# Minibinder mutations against an Atlantibacter DUF2513 domain-containing protein

The target is a DUF2513 domain-containing protein from Atlantibacter.

Target sequence: MRISKSHLRTILNKLEDLYPLPMEAEDYADLAASLGDEMTLDGHLLYLQEKGFIHITMNYNVAQRAWRINSQETRISAEGLDYLEDQRSI

Starting binder sequence: SPKEEAKRLFAEYDRIEDMPLSLAGLNEMIALAKQIKALMGIESPELDTLIAEAEKYTAQAEGNRKAVDKALDAFAMIYDILDEKLQ

This is the structural model for those sequences.
Amino acid sequence: MRISKSHLRTILNKLEDLYPLPMEAEDYADLAASLGDEMTLDGHLLYLQEKGFIHITMNYNVAQRAWRINSQETRISAEGLDYLEDQRSI
Amino acid sequence: SPKEEAKRLFAEYDRIEDMPLSLAGLNEMIALAKQIKALMGIESPELDTLIAEAEKYTAQAEGNRKAVDKALDAFAMIYDILDEKLQ
């Protein structure tokens, strides 16, 4: 999967608007539609977590035998907020 | 080769984007995008529009957080187009 810088900004700006609250299922669905699909969104969320810019939780779904993003616990981190503010402080 | 040179310039674009930003850095990213476009012979109205938006909002960026945010959106979309073209 290729990482889109535009998608990363879309996610971070959305989560910044929600701060301090995590995103809800409707927010997840909106982001997935904006990015094209859930696989693309999940890949970019994992990338942002690896950078330390968001907090995500993955839950194992026994019925589907698959890991799933817990959208109700996904939120921007302090590092993510500082990153966005530092970018805007020219 | 033109493609190898364009990839080198793109790595510099990416490096600047990851640094603490300055007006000089933003203007250098614009210049790099134009050079890569020329080297690769990219004909993209979308890229042309995004470069123009990056120029416009960079010119307004000092003390203007909304202009900075719009410039950064344009630079992110430029990155995505150039990354795709340079595969």
């Amino acid at each position: 999967m290729r990482i889109s810088k535009s998608h990363l900004r879309t996610i971070l700006n959305k989560l910044e608007d929600l701060y301090p609250l995590p995103m809800e299922a409707e927010d997840y669905a909106d982001l997935a539609a904006s990015l094209g699909d859930e696989m693309t969104l999940d890949g970019h969320l994992l990338y942002l977590q690896e950078k330390g810019f968001i907090h995500i939780t993955m839950n194992y779904n026994v019925a589907q035998r698959a890991w799933r993003i817990n959208s109700q616990e996904t939120r921007i981190s302090a590092e993510g907020l500082d990153y966005l503010e530092d970018q805007r402080s020219i | 080769s033109p493609k190898e040179e364009a990839k080198r310039l793109f790595a510099e674009y990416d490096r600047i984007e990851d640094m603490p930003l300055s007006l000089a850095g933003l203007n250098e990213m614009i210049a790099l995008a134009k050079q890569i476009k020329a080297l690769m012979g990219i004909e993209s109205p979308e890229l042309d529009t995004l470069i123009a938006e990056a120029e416009k909002y960079t010119a307004q960026a000092e003390g203007n957080r909304k202009a900075v945010d719009k410039a950064l959106d344009a630079f992110a979309m430029i990155y995505d187009i150039l990354d795709e073209k340079l595969q």

All structures and binding outcomes here are computational predictions, not measurements.

Candidate 1. If Y79D is applied to the starting binder, binding is predicted to stay flat. Tyr79, on the binder's fourth helix, lies against target Lys5, and aspartate keeps that contact. Binder Ala76 now touches target Ser6, while binder Asp14 loses its salt bridge to Lys5. The ring appears dispensable when an acid takes its place beside this lysine. The starting binder remains the best design so far.

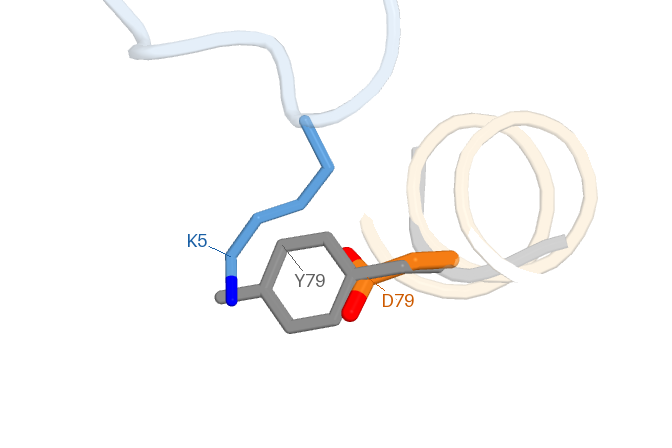
Y79D beside target Lys5, with the old side chain in gray, the new one in orange and target residues in blue. Only one of the repeated predictions is pictured each time, with dashes for its possible hydrogen bonds; the discussion ignores those that don't recur across predictions.

Candidate 2. L23M with D80E seems, in the prediction, to diminish affinity sharply. Leu23, on the binder's second helix, rests on target Ile90. Asp80, on its fourth, hydrogen-bonds to target Ser4 and the backbone of Lys5 and Ser6. The variant cannot be placed reliably on the target. Glutamate may be too long for those bonds, but the methionine could also be responsible. Neither mutation is kept.

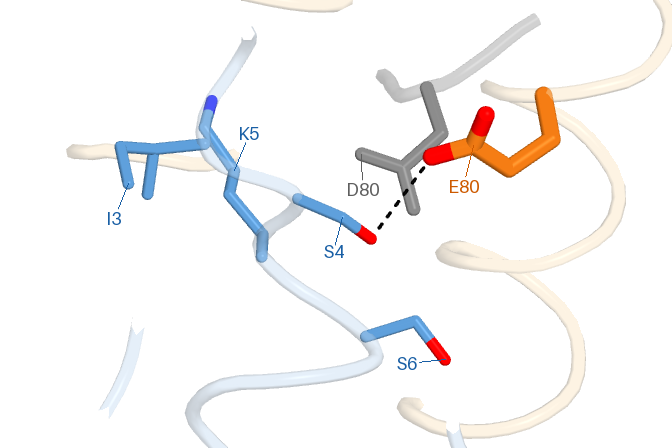
D80E with target Ile3, Ser4, Lys5 and Ser6.

Candidate 3. Versus the best design so far, the Y79L variant is predicted to be the weaker binder. The tyrosine's contact with target Lys5 has no dependable counterpart, because the modelled binding position becomes uncertain. Leucine offers a lysine neither an aromatic face nor a negative charge, which may be why it fares worse than tyrosine or aspartate. Tyr79 stays.

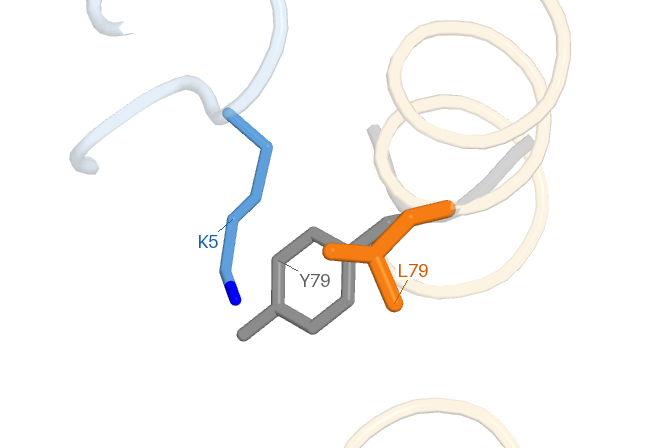
Y79L beside target Lys5.

Candidate 4. The D80N variant's affinity is estimated to be far lower than that of the best design so far. No trustworthy complex emerges to replace the hydrogen bonds from binder Asp80 to target Ser4, Lys5 and Ser6. These residues begin a target helix, where exposed backbone NH groups suit a carboxylate. Asparagine is about the same size but neutral, with one acceptor oxygen exchanged for a donor, so it probably caps that helix poorly. Asp80 is retained.

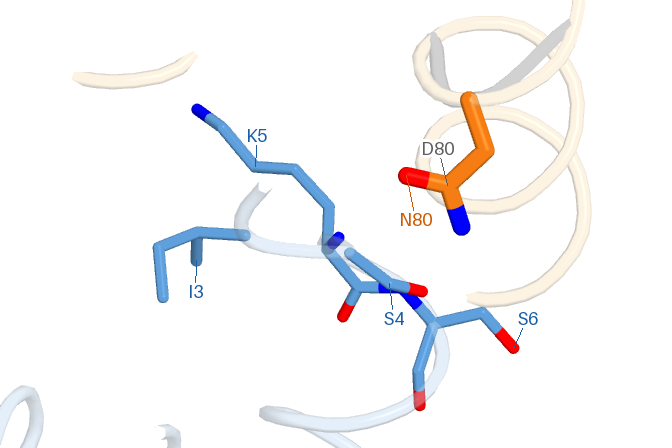
D80N, laid onto the earlier design's pose, with target Ile3, Ser4, Lys5 and Ser6.

Candidate 5. After R65K and A76D, the binder is expected to lose affinity relative to the best design so far. Both sit on its fourth helix: Arg65 forms a salt bridge with target Glu85 close to target Arg88, and Ala76 fits against target Lys5 and Arg9. The new binding arrangement is unresolved. An aspartate might complement those basic residues yet lack room between them, though this pair cannot show which mutation matters. Both are dropped.

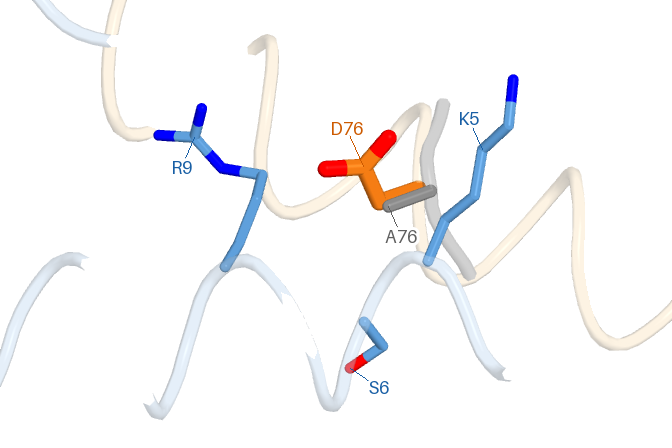
A76D with target Lys5, Ser6 and Arg9.

Candidate 6. For binding to the target, D69N is predicted to be neutral. Asp69, on the binder's fourth helix, forms salt bridges with target Arg9 and Arg88, and asparagine hydrogen-bonds to the same arginines. A polar partner appears sufficient here, whereas the same substitution at binder position 80 is costly. With no clear gain, Asp69 stays.

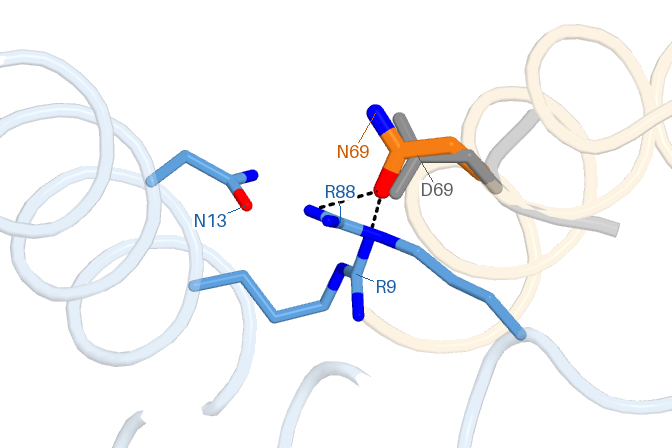
D69N with target Arg9, Asn13 and Arg88.

Candidate 7. If V68Q is applied, computed binding stays about level. Val68, also on the binder's fourth helix, sits against target Arg88 and Ile90. Glutamine preserves that packing and adds a hydrogen bond to the Ile90 backbone. The bond may only repay the cost of ordering and desolvating a longer polar side chain. The mutation is not carried forward.

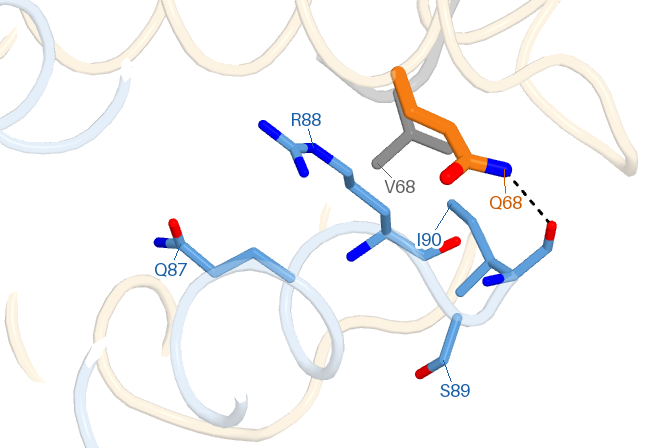
V68Q with target Gln87, Arg88, Ser89 and Ile90.

Candidate 8. A76K with Y79V seems to diminish predicted affinity greatly. Both original binder residues touch target Lys5, and Ala76 also touches target Arg9, but the variant has no convincing docked position. Lysine would bring bulk and positive charge into a basic patch, while valine removes the ring and is a poor helix former. Either could contribute, and both are discarded.

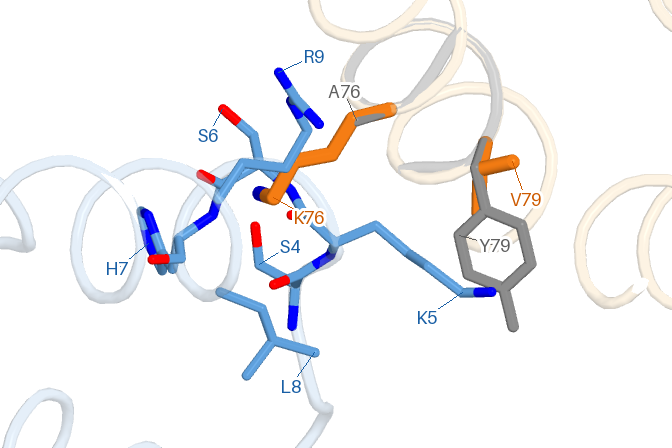
A76K and Y79V, laid onto the earlier design's pose, with target Ser4, Lys5, Ser6, His7, Leu8 and Arg9.

Candidate 9. Versus the best design so far, the Q87I variant is predicted to bind about equally well. Binder Gln87, the last residue of the chain, leans on target Arg2, and isoleucine does the same. A contact between two chain ends is probably too flexible to discriminate much between side chains. The starting binder is still the best design so far.

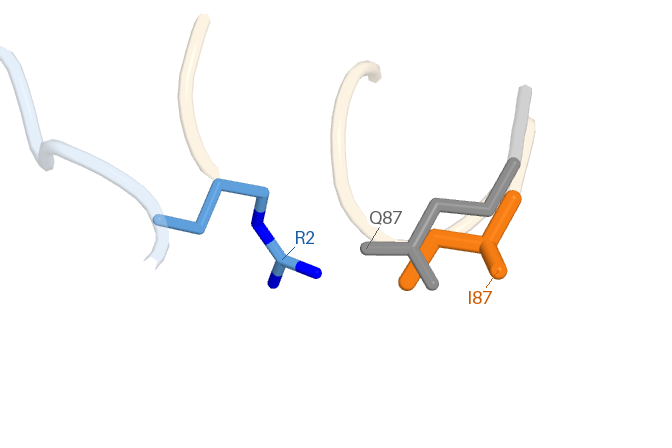
Binder mutation Q87I beside target Arg2.

Candidate 10. The L21Q variant's affinity is estimated to be far higher than that of the best design so far. Leu21, in the loop after the binder's first helix, touches target Gln87. Glutamine keeps that contact, reaches target Ile90 and makes a backbone-to-backbone hydrogen bond with target Asp86. Binder Glu17 also gains a hydrogen bond to target Gln87 that involves the backbone. This suggests that the whole loop seats better against the end of the target. L21Q is carried forward.

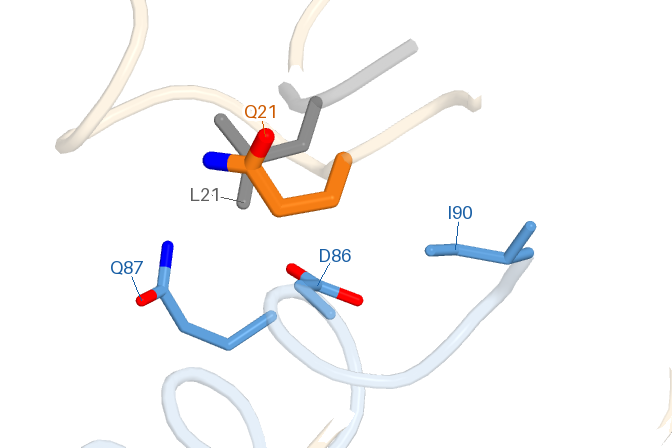
L21Q with target Asp86, Gln87 and Ile90.

Candidate 11. After V68H and Y79R, the binder shows a large predicted loss in affinity relative to the best design so far. Its His68 keeps the packing on target Arg88 and Ile90 and hydrogen-bonds to the backbone of target Gln87 and Arg88. Its Arg79 leaves target Lys5 for the backbone of target Ile3. Binder Glu17 now touches Lys5, but binder Asp14 loses its salt bridge there, and binder Ala76 parts from target Arg9. Positive charge near Lys5 is a plausible cause, although the histidine may share responsibility. Neither is kept.

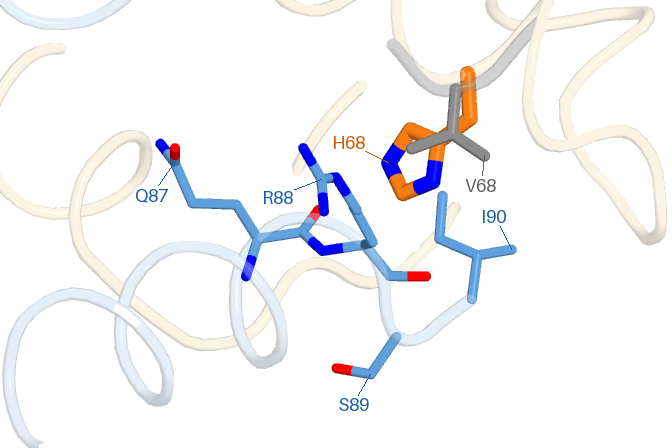
V68H with target Gln87, Arg88, Ser89 and Ile90.

Candidate 12. For binding, D69E with Y79F is computed to be neutral. In the best design so far, binder Asp69 pairs only with target Arg88, and the longer glutamate reaches target Arg9 as well. Phenylalanine keeps the tyrosine's contact with target Lys5, while binder Leu72 loses touch with Arg9. Acid and ring are both conserved, which may explain the tolerance, though opposing effects could also cancel. The L21Q design stands.

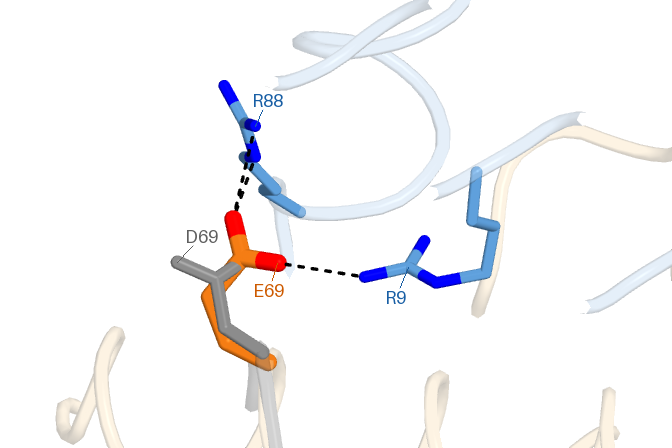
D69E with target Arg9 and Arg88.

Candidate 13. If V68A is applied, predicted binding goes up. Alanine still touches target Arg88 and Ile90, as valine does. Binder Leu72 now meets Arg88 too, and Gly63, in the loop before the binder's fourth helix, forms a backbone-to-backbone hydrogen bond with Ile90. The smaller side chain probably lets the target's tail settle closer, and alanine also suits a helix better than valine. V68A joins L21Q in the best design so far.

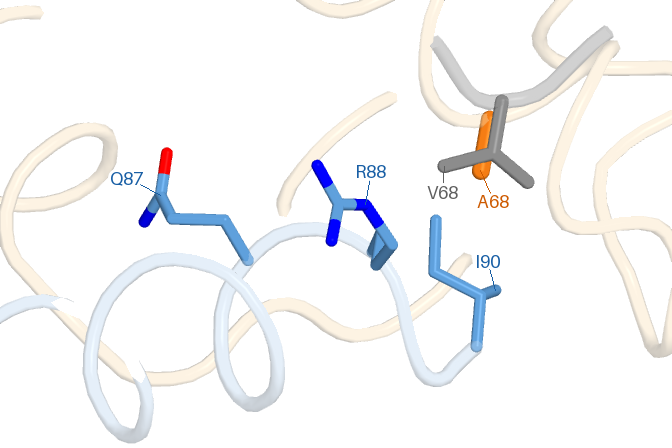
V68A with target Gln87, Arg88 and Ile90.

Candidate 14. R65K seems to enhance affinity in the model. Like the arginine it replaces, binder Lys65 forms a salt bridge with target Glu85 and lies along target Arg88, but its charge is no longer close to that of Arg88. Reduced repulsion is the likely benefit. This also points to A76D as the liability in candidate 5, although the background differs. R65K is carried forward.

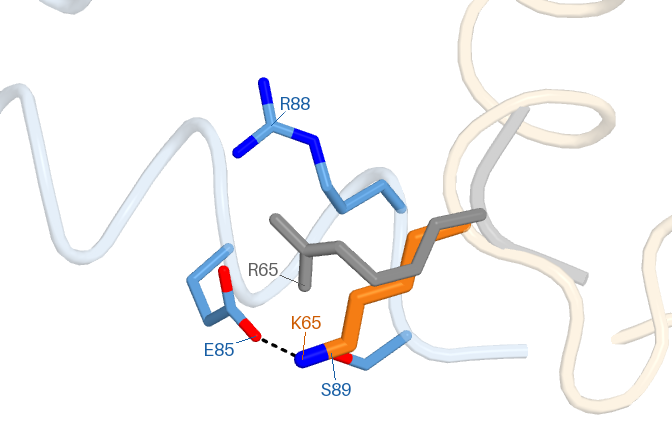
R65K with target Glu85, Arg88 and Ser89.

Candidate 15. Versus the best design so far, the Y79K variant is predicted to be a much weaker binder. The new lysine only grazes target Lys5, where tyrosine rests against it. Binder Lys65 packs against target Glu85, but binder Asp14, Met19 and Leu72 lose contacts with target Lys5, Gln87 and Arg88, respectively. The Asp14 salt bridge also disappears with the tolerated Y79D, so repulsion between the lysines is the better explanation, consistent with the Y79R variant. Tyr79 stays.

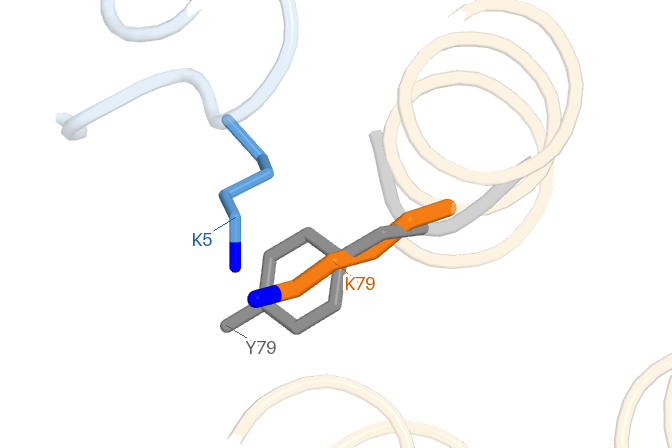
Y79K beside target Lys5.

Candidate 16. With E17F and Q21E, affinity is estimated to be higher than that of the best design so far. Phe17, on the binder's first helix, retains the backbone hydrogen bond with target Gln87 and adds packing on target Lys5 and Arg9. Binder Glu21 gives up the glutamine's contacts and merely brushes target Ser89 and Ile90. Binder Asp18 trades its Lys5 salt bridge for a hydrogen bond and packing with target Tyr83. Binder Met19 shifts from target Gln87 to Asp86, and binder Ala76 leaves Arg9. A ring against long basic side chains could explain the gain, but neither mutation is tested alone. Both are kept.

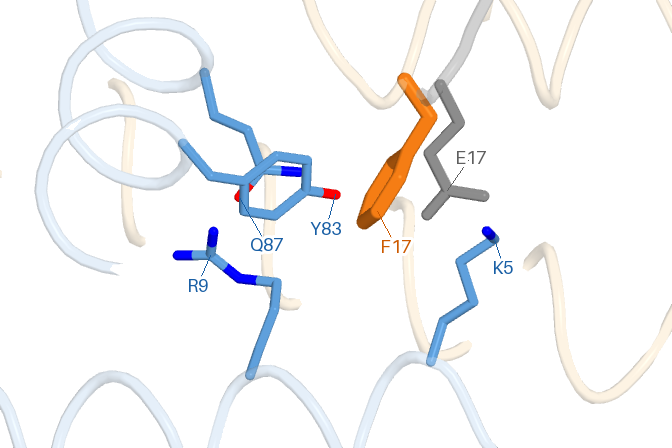
E17F with target Lys5, Arg9, Tyr83 and Gln87.

Candidate 16 is the best design overall. It differs from the start by E17F, L21E (by way of glutamine), R65K and V68A, and is predicted to bind far more strongly, with a confidently modelled interface.

Final binder sequence: SPKEEAKRLFAEYDRIFDMPESLAGLNEMIALAKQIKALMGIESPELDTLIAEAEKYTAQAEGNKKAADKALDAFAMIYDILDEKLQ

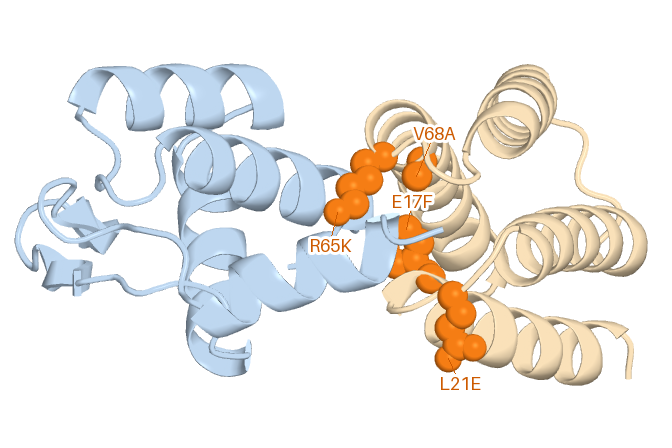
The final complex, with the target in pale blue, the binder in pale orange and side chains that differ from the start as orange spheres.

At the target's basic N-terminal patch, the predictions favor acids and aromatic rings. Binder Asp80 caps the helix at target Ser4 to Ser6, and even asparagine is a poor substitute. Binder Asp14, Asp73 and Asp83 pair with target Lys5, Arg9 and Arg2, respectively, though none is mutated here. Binder position 79 accepts tyrosine, aspartate and apparently phenylalanine, but disfavors leucine and especially positive charge. Alanine is the safest choice at binder position 76, and phenylalanine at 17 is favored in combination with Glu21.

At the target's C-terminal end, the predictions favor a close fit that allows backbone hydrogen bonds. That means alanine at binder position 68, a polar residue rather than leucine at 21, and lysine rather than arginine at 65, pairing with target Glu85 while keeping its charge away from Arg88. Binder Leu23, Leu26 and Leu72 supply nonpolar packing around target Ile90, Gln87 and Arg88. Binder position 69 takes an acid or an amide facing target Arg9 and Arg88. An extra side-chain hydrogen bond does not by itself raise predicted affinity, and positive charge near target Lys5 is best avoided.